User: What surface does this antibody Fv cover on its target, the BRCT domain of Helicobacter pylori DNA ligase?

Target sequence: KSSSVFNNKTIVLTGTLSKPRQEYAQMLENLGAKISSSVSAKTDFLIAGENPGSKLALAQKHGVSVLNEEELLKRLKELD

Starting Fv: VH: EVTLKESGPALVKPTQTLTLTCTFSGFSLSTPGMEVGWIRQPPGKALEWLANIFWDDRKFYNPSLKNRLTISKDTSKNQVVLTMTNMDPVDTATYYCARIQGEAIDVWGQGTMVTVSS VL: DIQMTQSPSSLSASVGDRVTITCLASEDIKGFLAWYQQKPGKAPKLLIYAADDLESGVPSRFSGSGSGTDYTLTISSLQPEDFATYYCQQRGPSSITFGGGTKVEIK

The predicted pose of the binder on its target:
């Protein structure tokens, strides 16, 4: 049985990523995630590229799990 | 300091091809995630996106203009070139070159006015 | 293609007023939205990216909010230097679309 760490998770993307943000959004949605525009206590993951702005600080304040692009790609590869 | 500067003709006749060059400094288009694009604004009207080129050479075009537009880059010269065919007086506008990161256009050139007239 | 409907097209307000500008997308744009300020004769300037992130150097009286199809730019206490036209902009998989603009005039 395959289990997705992203299934039914609320995810926010911010900062500069090496792929178009929309490509990552589609990959995560295909894994059952919901892409949201803002960070709240209900956010499960923040995907933070370069220069992530205020969303990073807000994620830290709410205890939201933060993944950089390398960590995201590693987790995506593990779900093969 | 990041800067972008547009160069090209100020006057173009109907049916001619417009070629605009963007020369930029302060960043490299070989850096992952970097993107340069073109936006125009007819006098007194809203902004209209034309085309982008991504660091890995992916290209994105305004679908209503895609048959008229070609974008290319020369990373060694820090240049991006836009070609727009079959110019018409309705294409009279200020043309901006700009840096894009993600969804946002974070640095704009000063723009160059292109008038299309007989 | 994603349509962006920006409202109002113009407004007049006094210094100190709270000003709200809205942008409605024709489909869910997932917060991939930016706001720009443009003064006459000048290039636009980025204010807000990713729907609610303030660009460096932009005064804190500017804020963004929204999700899905509905997005808002707020100026909490309008200043004389905020006379300008404001644009929203979305980025989808294949295209970028701007709103029609909102001209803000100071009484």

Reply: It covers the target helix carrying R21, Q22 and E23, the preceding loop from G15 to P20, and neighboring patches around S37 and K55. Binder residues are marked HC or LC for the heavy or light chain, unmarked residues are the target's, and numbering is sequential along each chain. All structures and binding effects here come from computation, not measurement.

User: What impact does HC Q101R/LC P93S have on binding strength?

Reply: Predicted binding strength increases, and this variant becomes the running best. HC Q101 hydrogen-bonds to T16, whereas the arginine only grazes T16 and N51. LC S93 makes a backbone hydrogen bond to Q22 as LC R91 loses its own, and HC F60 settles against P20. Neither edit can be credited separately.

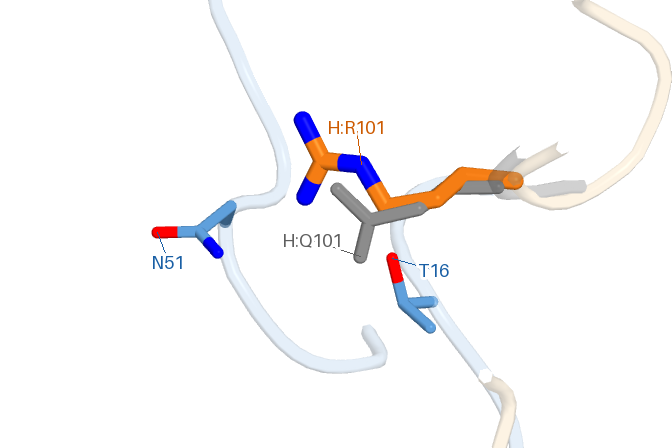
HC Q101R near T16 and N51, with the old side chain gray, the new one orange and target residues blue. Throughout, dashed lines are the polar contacts of just the one model drawn; the text counts only contacts that most of the models share.

User: Would LC F32Y/D52T be a step backward?

Reply: Yes, predicted binding worsens sharply. LC F32 rests against L13, R21, Q22 and A25, but tyrosine keeps only R21, perhaps because its hydroxyl fits poorly there. LC T52 hydrogen-bonds to K55, replacing the aspartate's salt bridge to K55 and hydrogen bond to S38. Either edit could be responsible.

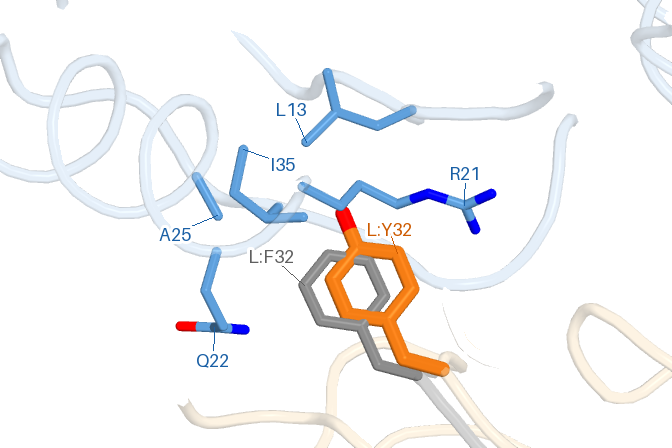
LC F32Y among target L13, R21, Q22 and A25.

User: In the model, does HC G33E/LC F32E tighten or loosen the complex?

Reply: It loosens the modelled complex greatly, leaving no reliable binding arrangement. HC G33 lies lightly against T16, L17 and S18, where glutamate may lack room, while the other glutamate replaces a well-packed ring with a charge. Both are plausible causes.

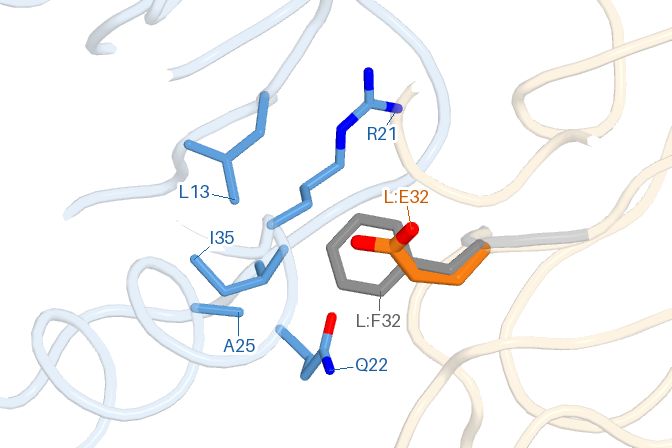
LC F32E laid onto the earlier design's pose, near target L13, R21, Q22 and A25.

User: Which binds more tightly, HC E103D or the running best?

Reply: Neither; they look equivalent in the prediction, so the edit is not kept. The shorter acid in CDR-H3 preserves the salt bridge to R21 and adds a hydrogen bond to its backbone. HC G102 also bonds to R21, but losses elsewhere, including HC F60 against P20, may offset the gains.

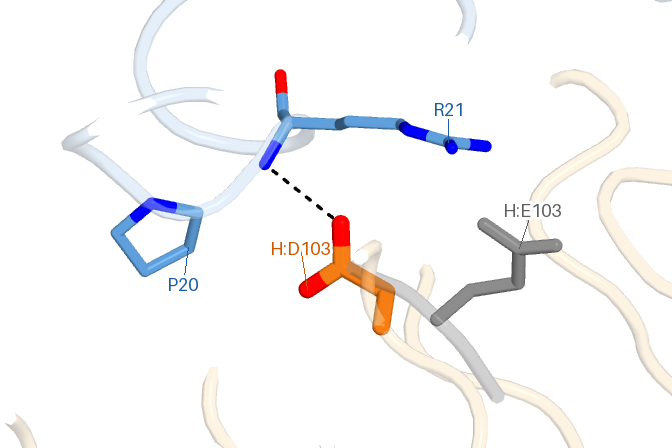
HC E103D beside target P20 and R21.

User: How does LC D52N affect binding strength?

Reply: Predicted strength is essentially unaffected, and the running best stays. Asparagine keeps the hydrogen bond to S38 and replaces the K55 salt bridge with another hydrogen bond, suggesting that this CDR-L2 position can do without a charge.

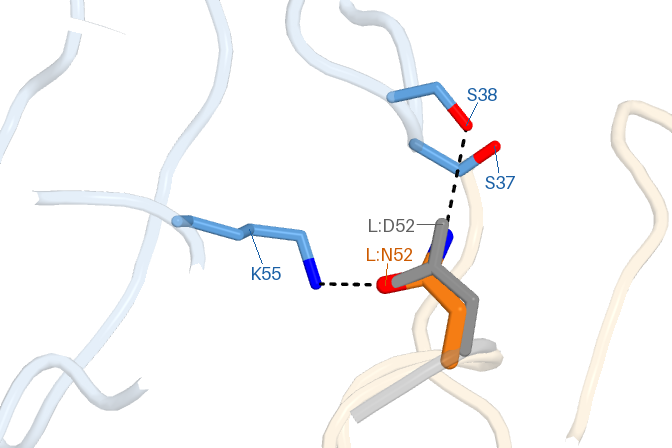
LC D52N with target S37, S38 and K55.

User: Is HC R58G/F60D a step backward?

Reply: Yes, binding is predicted to worsen. In CDR-H2, HC R58 forms a salt bridge with E23, and both original residues lean on P20. Neither replacement holds a steady contact. Uncovering the proline and losing the charge pair probably outweigh any relief of repulsion between HC R58 and K19.

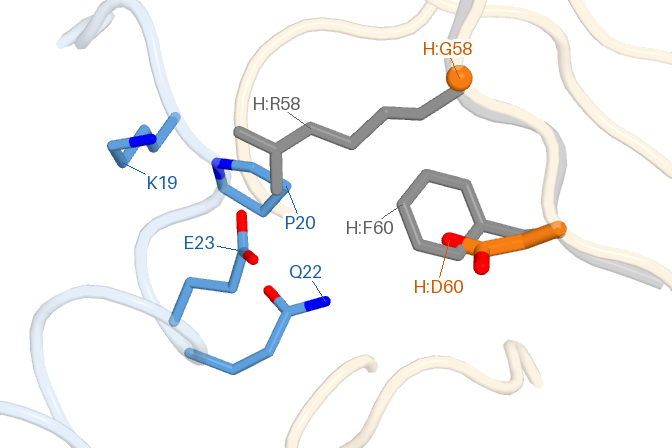
HC R58G/F60D near target K19, P20 and E23.

User: Does HC F54L/E103D make the complex tighter or looser?

Reply: It tightens the modelled complex, and both edits carry forward. HC F54 touches S18, K19 and P20, while leucine keeps only P20. HC D103 retains the R21 salt bridge, packs against that residue and bonds to its backbone. Since HC E103D alone makes little difference, the leucine appears to tip the balance, by itself or together with the aspartate. Its reduced contacts do not explain why.

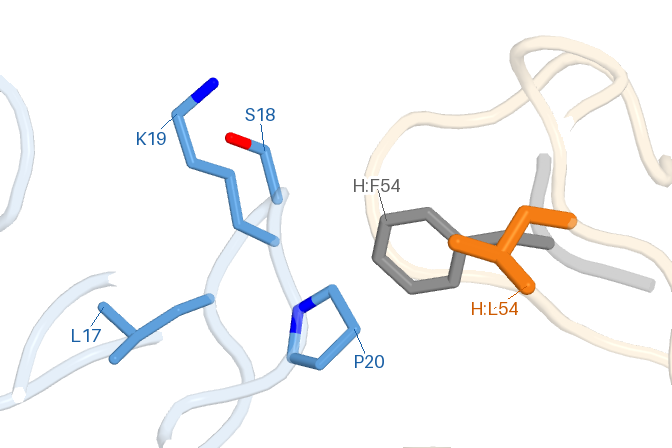
HC F54L beside target S18, K19 and P20.

User: Compare HC R58N/LC D53Q with the running best: which binds more tightly?

Reply: The running best, by a wide predicted margin. HC N58 gives up the E23 salt bridge. LC Q53 still bonds to S54 and rests on K55, but lacks the aspartate's K55 salt bridge and its hydrogen bonds to T14 and the K55 backbone. Backbone bonds from LC A50 to K55 and LC G66 to S37 also disappear, so the cost may be spread across both chains.

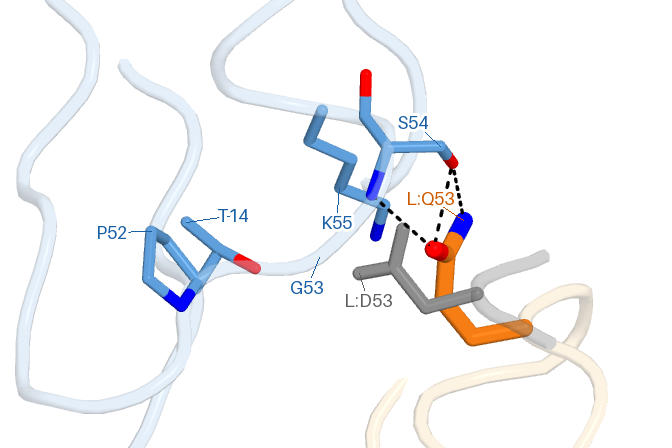
LC D53Q with target T14, S54 and K55.

User: What does LC F32R/A50K do to binding strength?

Reply: Predicted strength falls steeply, and the model cannot place the binder with confidence. The original residues supply the ring against the target helix and a backbone hydrogen bond to K55. Two long, positive side chains near R21 and K55 could cause both crowding and repulsion.

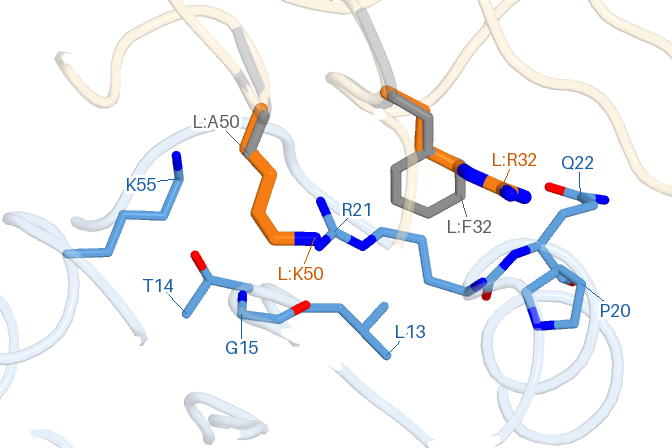
LC F32R/A50K laid onto the earlier design's pose, near target L13, R21, Q22 and K55.

User: Would LC Y49N set the binder back?

Reply: No, it is a predicted step forward and joins the running best. This framework tyrosine only skims N51, P52, G53 and K55, whereas the smaller asparagine hydrogen-bonds to R21. An amide oxygen suits arginine's donor groups, which may explain the gain even though LC F32 loses contact with L13 and LC D53 loses its K55 salt bridge.

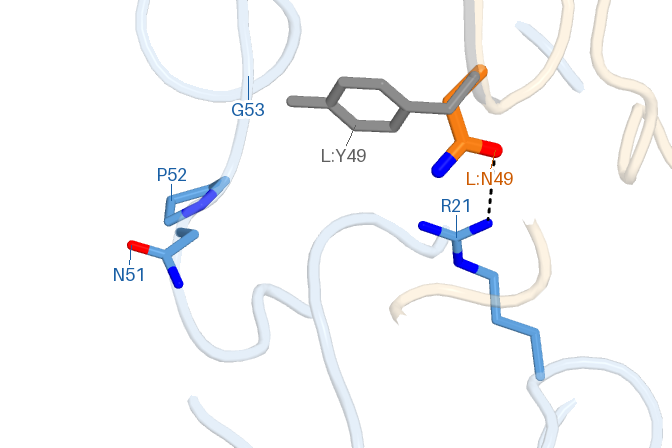
LC Y49N near target R21, N51, P52 and G53.

User: Does HC G33S/LC F32D tighten or loosen the complex?

Reply: It loosens the computed complex substantially. HC S33 brushes the same loop as the glycine. LC D32 gains a salt bridge to R21 but loses the ring's contact with A25, and HC L54 leaves P20. A charge pair may be a poor substitute for aromatic packing here, although the serine could share the blame.

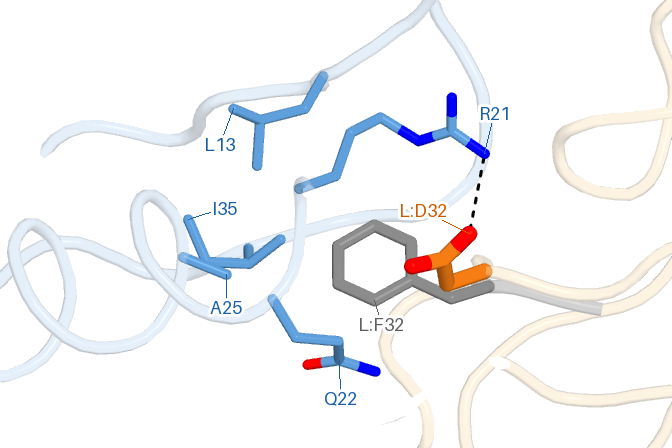
LC F32D among target R21, Q22 and A25.

User: Which holds the target more tightly, LC S94Y or the running best?

Reply: Neither; their predicted binding is about equal, so the serine stays. It has no steady target contact, while tyrosine reaches from CDR-L3 to lie against P20 and Q22 and hydrogen-bond to E23. However, the bond between LC N49 and R21 is lost, possibly cancelling the benefit.

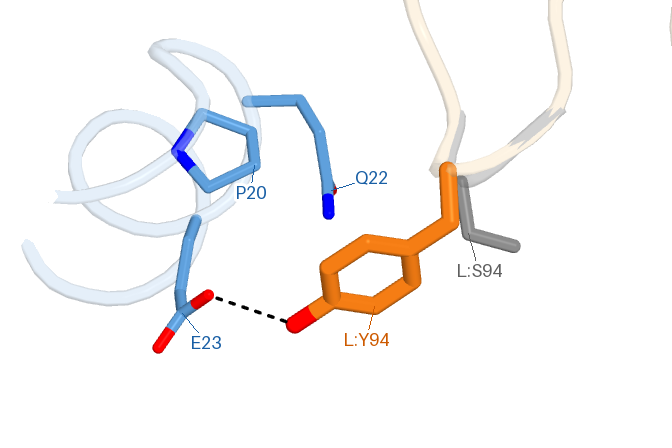
LC S94Y with target P20, Q22 and E23.

User: What is the effect of HC R101K/LC D53K on binding strength?

Reply: Computed binding strength drops sharply. HC K101 rests on T16 as the arginine does. LC K53, though, trades the aspartate's hydrogen bonds to T14, S54 and K55 for a bond to the N51 backbone, and LC A50 and LC D52 lose their links to K55. A positive charge beside K55 seems the likelier cause, although the edits are not separated.

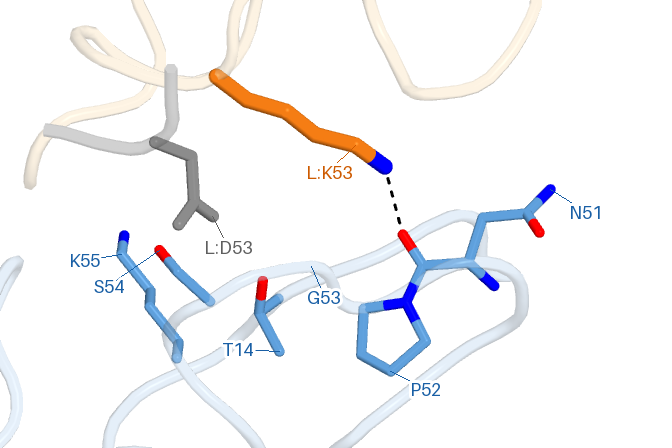
LC D53K near target T14, N51, S54 and K55.

User: Would HC D103L/LC S93V be a step backward?

Reply: Yes, a large one in the prediction, with no dependable placement of the binder. HC D103 holds R21 through a salt bridge and a bond to its backbone, and a leucine side chain can form neither. LC S93 only grazes Q22, so removing the acid is the more plausible cause.

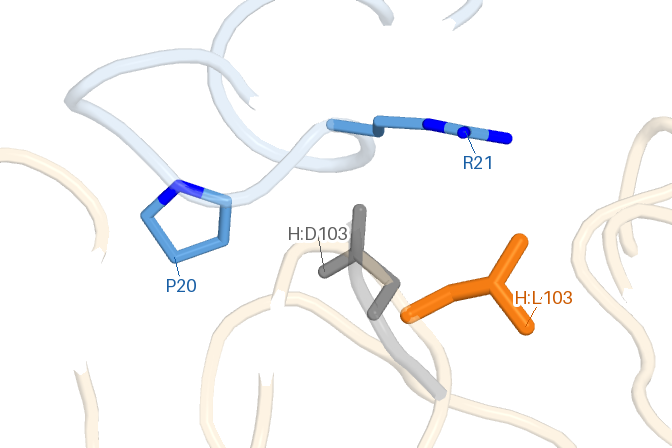
HC D103L beside target P20 and R21.

User: In the model, is the complex tighter or looser with HC R101Y/G102W?

Reply: The modelled complex is much looser, and its geometry is uncertain. In the running best, HC R101 lies against T16 and HC G102 makes a backbone hydrogen bond to R21. Two bulky rings may keep CDR-H3 from approaching so closely.

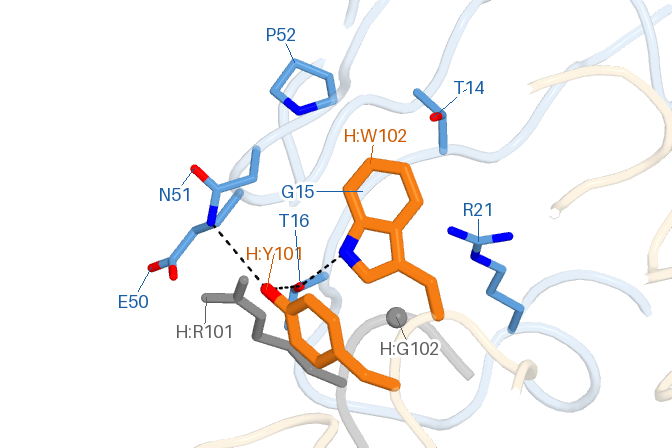
HC R101Y/G102W near target T14, T16, R21 and N51.

User: Which design comes out best overall, and what does this target want from a binder?

Reply: The best carries HC F54L/Q101R/E103D and LC Y49N/P93S. It is predicted to bind far better than the start, with a confidently modelled interface.

Final Fv: VH: EVTLKESGPALVKPTQTLTLTCTFSGFSLSTPGMEVGWIRQPPGKALEWLANILWDDRKFYNPSLKNRLTISKDTSKNQVVLTMTNMDPVDTATYYCARIRGDAIDVWGQGTMVTVSS VL: DIQMTQSPSSLSASVGDRVTITCLASEDIKGFLAWYQQKPGKAPKLLINAADDLESGVPSRFSGSGSGTDYTLTISSLQPEDFATYYCQQRGSSSITFGGGTKVEIK

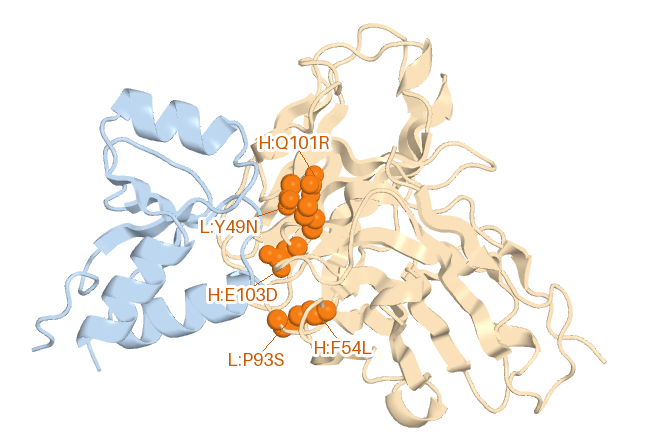
The whole final complex, with the target pale blue, the binder pale orange and side chains that differ from the start as orange spheres.

The predictions favor surrounding R21 with an acid at HC 103, a small amide at LC 49 and the backbone of a glycine at HC 102, while phenylalanine at LC 32 covers R21, Q22 and A25. Along the preceding loop, they favor leucine at HC 54 against P20, with HC W55 bonding to the S18 backbone and HC R101 resting on T16.

Positive side chains at HC 58 and LC 30 pair with E23 and E29, and aspartate at LC 53 ties together T14, S54 and K55. There is latitude at LC 52, which accepts aspartate or asparagine, and at LC 94, which accepts serine or tyrosine.

The predictions argue against a charge or an added hydroxyl at LC 32, lysines near K55, bulky rings at HC 101 and HC 102, and removing the charges at HC 58, HC 103 or LC 53. These warnings all come from paired edits, so each position's share remains an inference.